Client: Here is a 94-residue minibinder and its target, a DUF982 domain-containing protein from the Rhizobium/Agrobacterium group.

Target: MKNVICFPAHRQRIEIKRCAGNLDRLNGEAASRYWREEMRLLAARLSAIGMCEAEVSKQALLFTGAVMEEMQRAYAERAITAE

Starting design: MSLREEVFDAAQDFLLAAYRYLETGDPSGEEAIERKLRRAERLAERVEGDPADRPINKFIILIDPYVELALRKGGDPDAIAVLLRWLERFRRRA

This is the structural model for those sequences.
């Protein structure tokens, strides 16, 4: 089940792209600190609306996967356009 | 074996160790998981400066907080299996 309470689907896509762009721009420890904070905030938001830890973890995994897919897409786009 | 392939192998080794830890609950595995993560991170840093190799570096950054959470809270080993499938897909795309 997707994030029924957090975001409409199109706004979730905006957030995925934002995180992917920030991670692409950042390197090393700065990227790690950024992403850890984003995950902490996500977990806090879901916990605040009453999600149990198992569901919070599942949603965090789904969001992580979505951001990863977006970063892969962006890398592929840059390789094509740089030619 | 190329450095890129070493990073993928190290990431896989780390995730398999995390998977086994969640399945068995054997606390002796914690130190091994930490060593494997540090190895993967060191190898990934060696590829960080090459734009073609940045995706695997970012993969390790992305999964680390989730794996840490799962290990601390007794997470589902099936979630680690999902990460292993993502790693394999990621390896093939590059």
């Amino acid at each position: 089940m997707k994030n029924v309470i957090c975001f409409p689907a199109h706004r979730q896509r905006i957030e995925i792209k934002r995180c992917a762009g920030n991670l692409d721009r950042l390197n090393g420890e700065a990227a790690s600190r950024y992403w850890r904070e984003e995950m902490r905030l996500l977990a806090a938001r879901l916990s605040a609306i009453g999600m149990c830890e198992a569901e919070v973890s599942k949603q965090a995994l789904l969001f992580t996967g979505a951001v990863m897919e977006e970063m892969q897409r962006a890398y592929a786009e840059r390789a094509i356009t740089a030619e | 074996m190329s450095l890129r392939e070493e990073v993928f192998d190290a990431a896989q080794d780390f995730l398999l160790a995390a998977y086994r830890y969640l399945e068995t609950g054997d606390p002796s595995g914690e130190e091994a998981i930490e060593r494997k993560l540090r190895r993967a991170e060191r190898l990934a840093e060696r590829v960080e400066g090459d734009p073609a190799d940045r995706p695997i570096n970012k993969f390790i950054i992305l999964i680390d907080p989730y794996v840490e959470l799962a290990l601390r809270k007794g997470g589902d080993p099936d979630a680690i299996a999902v990460l292993l499938r993502w790693l394999e897909r990621f390896r093939r795309r590059a």

How does the binder sit?

Consultant: Mainly on its third and fourth helices. Binder F59, L62, V82, L83 and W86 cover a largely hydrophobic target surface that includes W35, L61 and M68. Binder K58 hydrogen-bonds to the target backbone at L23 and L26, while D64 and E68 pair with target R36. Every structure and outcome here is computed, with no measured affinity behind it.

Client: Could R89Q give the binder a tighter hold on the target?

Consultant: No, the predicted hold stays similar. Position 89, in helix 4, loses its salt bridge to target E69, while binder R54 gains one to target D24. The original pair seems dispensable or easily offset. The starting design remains the running best.

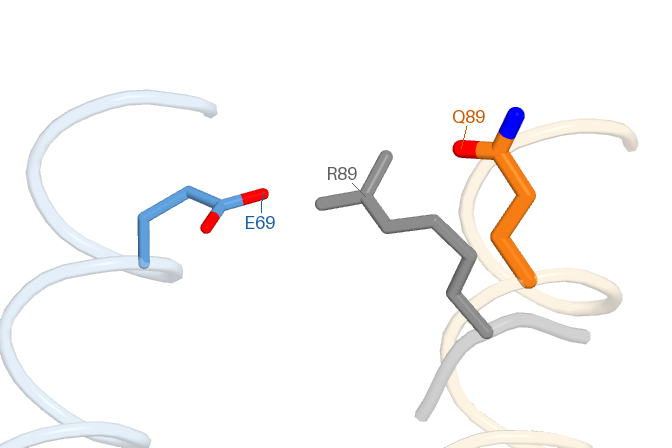
R89Q beside target E69, with the old side chain gray, the new one orange and target residues blue. Here and below, any dashes link polar atoms that lie close in one sampled model; the text follows the consensus of the predictions, so the two can differ.

Client: Would V82R likely compromise the hold?

Consultant: Yes, the model has it weakening. Valine in helix 4 rests against target L61, and with arginine no reliable pose emerges. A long, charged side chain probably suits that greasy spot poorly.

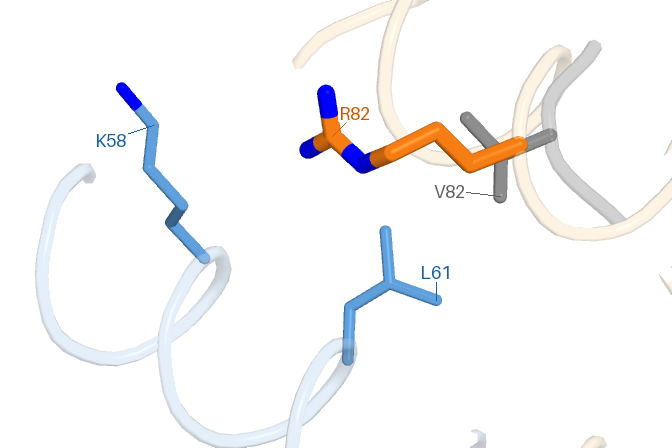
V82R near target K58 and L61.

Client: Say whether Y66V raises binding.

Consultant: It does, by a large predicted margin. The helix 3 tyrosine lies against target S57 and L61, hydrogen-bonding to the serine. Valine gives up that bond and meets target L61 and T64, while binder P65 reaches target M39. The smaller side chain may let the helix seat better. This becomes the running best.

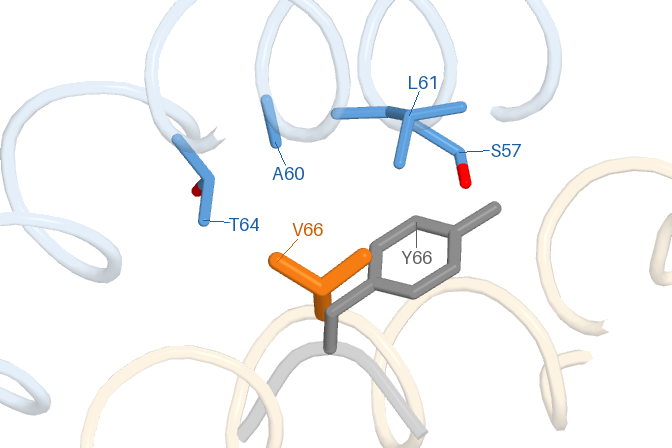
Y66V among target S57, A60, L61 and T64.

Client: Tell me whether the P65T variant gains or loses affinity.

Consultant: It loses a great deal of predicted affinity. Threonine keeps proline's contacts with target W35 and M39 and adds R36, but the backbone hydrogen bond from binder L62 to target W35 disappears. A branched side chain here may nudge helix 3 out of place.

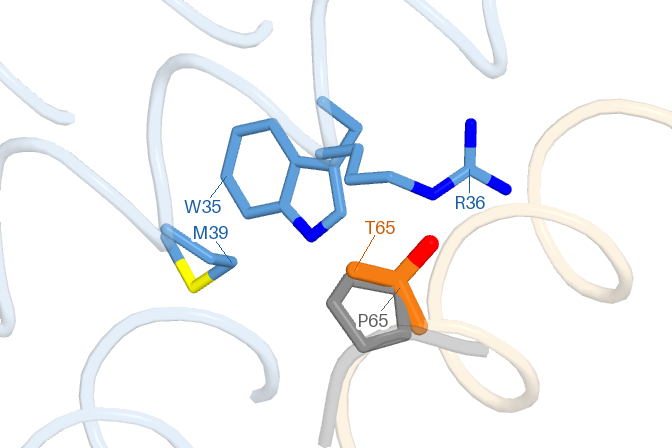
P65T facing target W35, R36 and M39.

Client: Are R72E, K73G and L83R together likely to harm binding?

Consultant: Yes, they are predicted to be very harmful. Binder loop residues R72 and K73 only graze target E53, whereas L83 sits on target L61. The variant has no dependable pose. Putting charge against that leucine is a plausible cause, though the three effects cannot be separated.

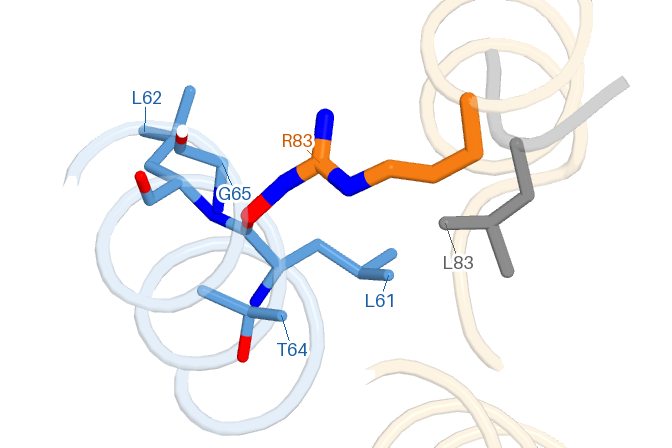
L83R near target L61, L62, T64 and G65.

Client: Should W86Y go into the affinity-maturation round?

Consultant: No, it seems to undermine predicted binding severely. Tryptophan in helix 4 leans on target M68, and tyrosine touches G65 and E69 as well. Touching more residues does not help, perhaps because the smaller, more polar ring covers this surface less well.

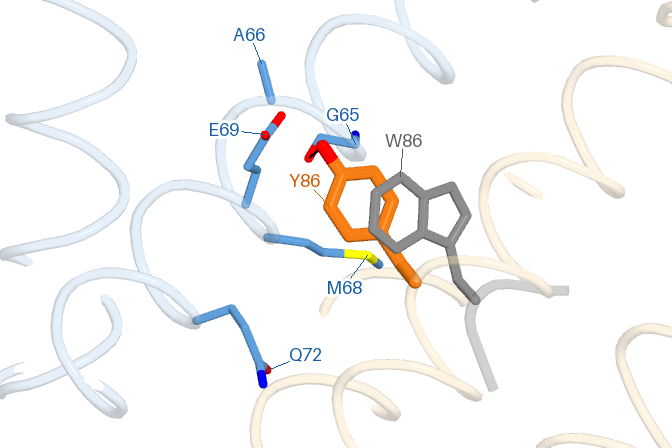
W86Y beside target G65, M68, E69 and Q72.

Client: Could L83F give a tighter hold?

Consultant: No, the computed hold is much looser. Leucine fits against target L61, but phenylalanine leaves the placement uncertain. Since it is also hydrophobic, size and shape probably matter here too.

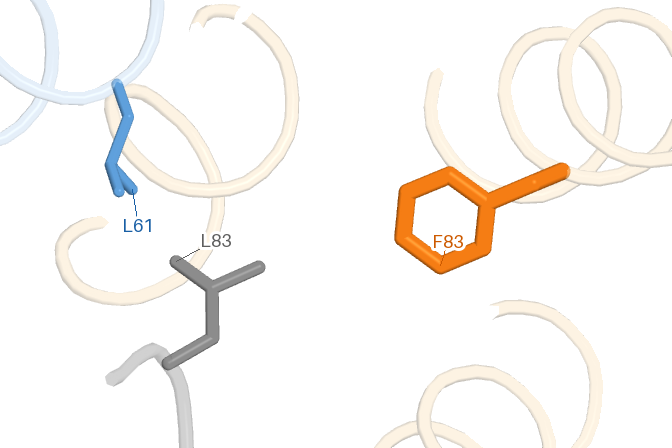
L83F by target L61, with the variant laid onto the earlier design's pose.

Client: Would R93L likely compromise the hold?

Consultant: Yes, severely, according to the prediction. This arginine near the end of helix 4 merely brushes target Q72, yet the leucine variant finds no convincing pose. So light a contact does not explain the loss.

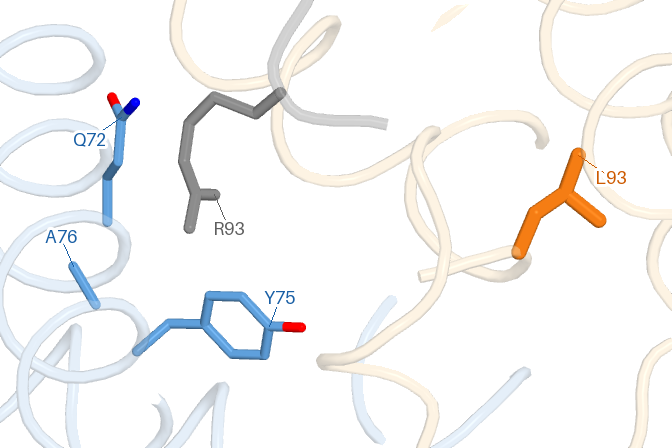
R93L near target Q72, Y75 and A76, with the variant laid onto the earlier design's pose.

Client: Say whether G49D, P65G and E88R together raise binding.

Consultant: They do, in the model. Binder positions 49, in a loop, and 88, in helix 4, make no lasting target contact before or after. Glycine at 65 only skims target W35, R36 and M39, while binder E68 now nestles against target R36 and L69 against target A43. Removing proline may let helix 3 settle, but no substitution can be credited alone. All three enter the running best.

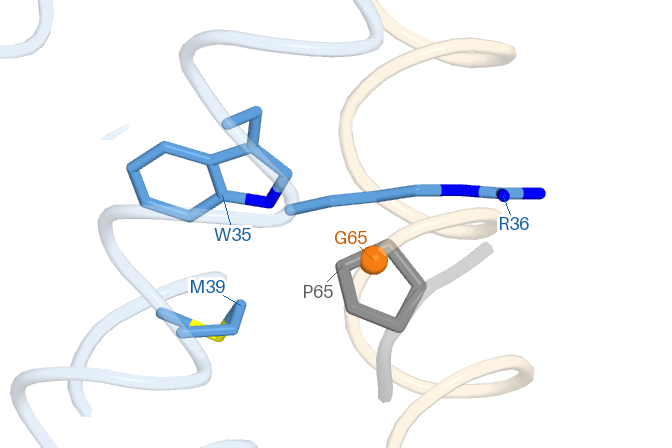
P65G facing target W35, R36 and M39.

Client: Tell me whether the K73H variant gains or loses affinity.

Consultant: Neither; predicted affinity is about unchanged. In the running best, this loop lysine forms a salt bridge with target E53, which histidine hardly reaches. That peripheral pair appears to contribute little, and lysine stays.

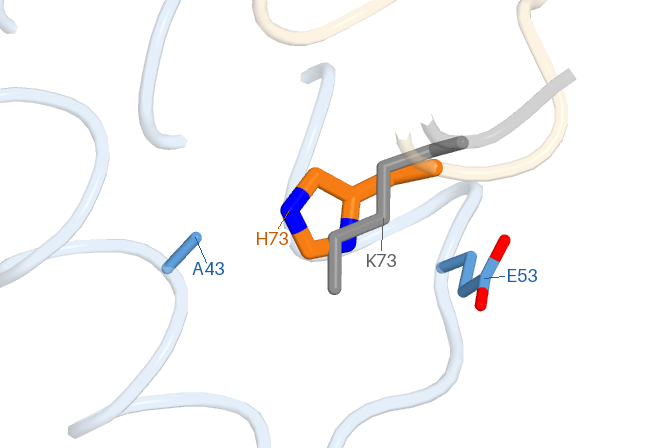
K73H near target A43 and E53.

Client: Are V7T, I33V and E45R together likely to be harmful?

Consultant: No, they are predicted to be neutral. Binder positions 7 and 33, in helices 1 and 2, stay clear of the target, and 45 loses a faint contact with target G28. Binder R54 gains hydrogen bonds to target D24, L26 and N27 without evident net benefit. None is carried forward.

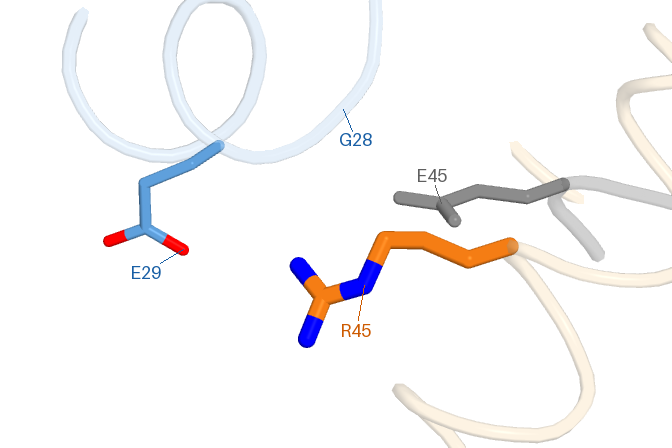
E45R near target G28 and E29.

Client: Should E48I, K58N and F59M go into the maturation round?

Consultant: No, together they sharply undermine modelled binding. Loop residue 48 sits more snugly on target N27. However, asparagine at 58 keeps only target M71, losing lysine's hydrogen bonds to L23, L26 and N27, and methionine at 59 scarcely meets target M68, which phenylalanine covers. Either helix 3 loss could be responsible.

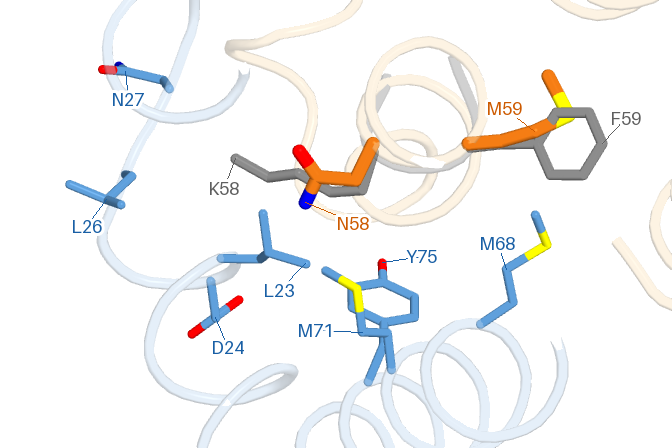
K58N and F59M among target L23, L26, N27, M68 and M71.

Client: Could L62V, L69F and F90L give a tighter hold?

Consultant: No, a far looser one is expected. Valine at 62 retains target W35, T64 and M68 but loses L23, V67 and the backbone hydrogen bond to W35. Phenylalanine at 69 adds target M39 to A43, and position 90 remains marginal against target Q72. I suspect the shortened 62, though it is not isolated.

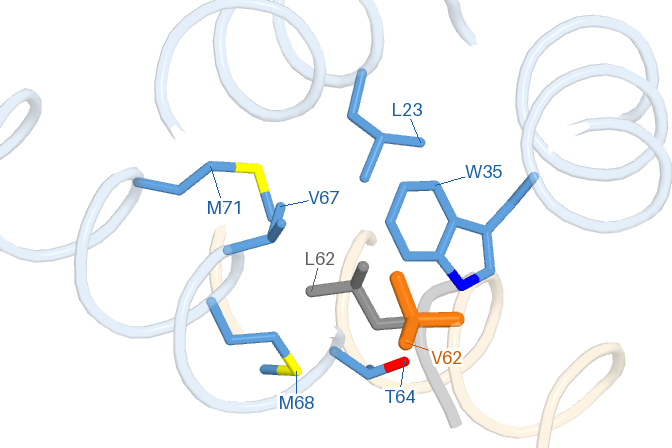
L62V among target L23, W35, T64, V67 and M68.

Client: Would E48Y, N57W and E68K likely compromise the hold?

Consultant: Yes, badly, in the prediction. Binder 48 and 57 go from little or no contact to lying against target N27 and G28, and the pose shifts. Lysine at 68 forfeits the salt bridge to target R36. Charge repulsion, the bulky new rings or both may be at fault.

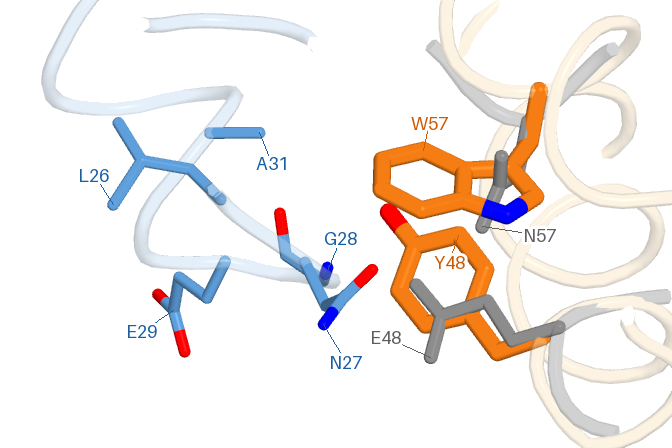
E48Y and N57W near target N27, G28 and A31, with the old binder laid onto the new pose.

Client: Say whether W86Y raises binding in the current running best.

Consultant: It doesn't; it lowers predicted binding steeply. Tryptophan here spans target L61, T64, G65 and M68, while tyrosine keeps only the last two. Binder V82 also leaves target L61, and I61 leaves target W35. Losses in both backgrounds suggest that this site needs the broad indole ring.

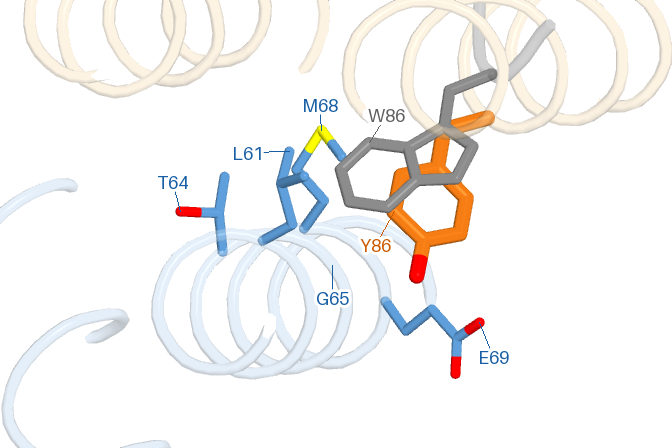
W86Y against target L61, T64, G65, M68 and E69.

Client: Tell me whether the R54Q variant gains or loses affinity.

Consultant: It gains predicted affinity. The loop arginine rests on target Q72, and glutamine reaches both Q72 and Y75, while binder I61 picks up target S32. A shorter, neutral side chain may tuck in more easily. This becomes the running best.

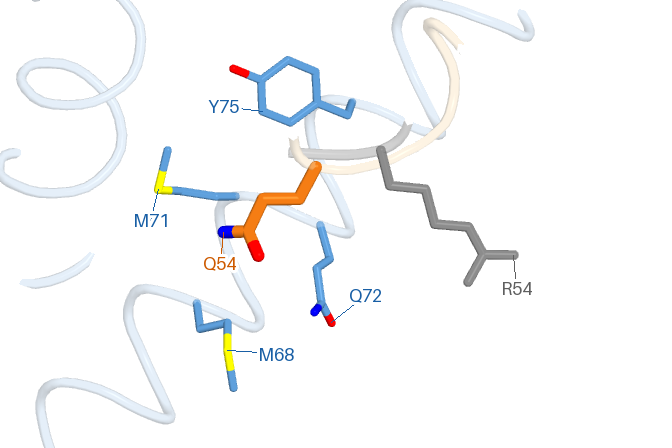
R54Q near target M68, M71, Q72 and Y75.

Client: Is L22F likely to be harmful to binding?

Consultant: Yes, the computed harm is large. Neither side chain at this helix 1 position has a stable target contact, although binder K58 loses its packing against target L23. The contacts leave the result largely unexplained; the ring might disturb the binder's own fold.

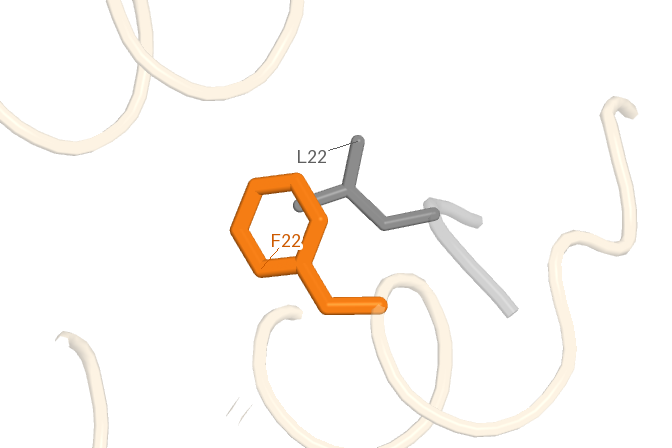
L22F, with no target residue close enough to be drawn.

Client: Which design comes out best overall?

Consultant: The one carrying G49D, R54Q, P65G, Y66V and E88R, predicted to bind far better than the start.

Final design: MSLREEVFDAAQDFLLAAYRYLETGDPSGEEAIERKLRRAERLAERVEDDPADQPINKFIILIDGVVELALRKGGDPDAIAVLLRWLRRFRRRA

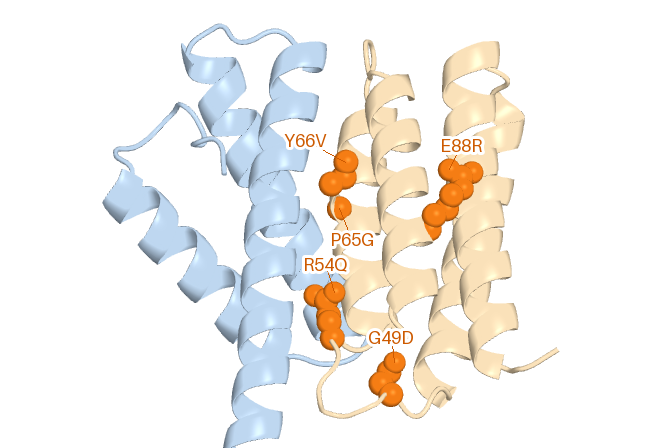
The whole final complex, target pale blue and binder pale orange, with side chains that differ from the start as orange spheres.

Client: What does this target want from a binder?

Consultant: The predictions favor well-fitted hydrophobic side chains from helices 3 and 4. That means tryptophan at 86 across target L61 to M68, and compact V66, V82 and L83 around target L61. They also favor keeping binder F59 on target M68 and L62 against target W35, though those are only changed in groups.

Around that core, the best design has lysine at 58 bonding to the target backbone, acidic residues at 64 and 68 facing target R36, and glutamine at 54 beside target Q72 and Y75. Glycine at 65 belongs to a favorable combination, while the salt bridges from 73 and 89 look optional.

The predictions disfavor positive charge against target L61, aromatic bulk at 66 or 83, threonine at 65 and tyrosine at 86. They also argue for keeping binder L22 and R93, despite little or no direct contact.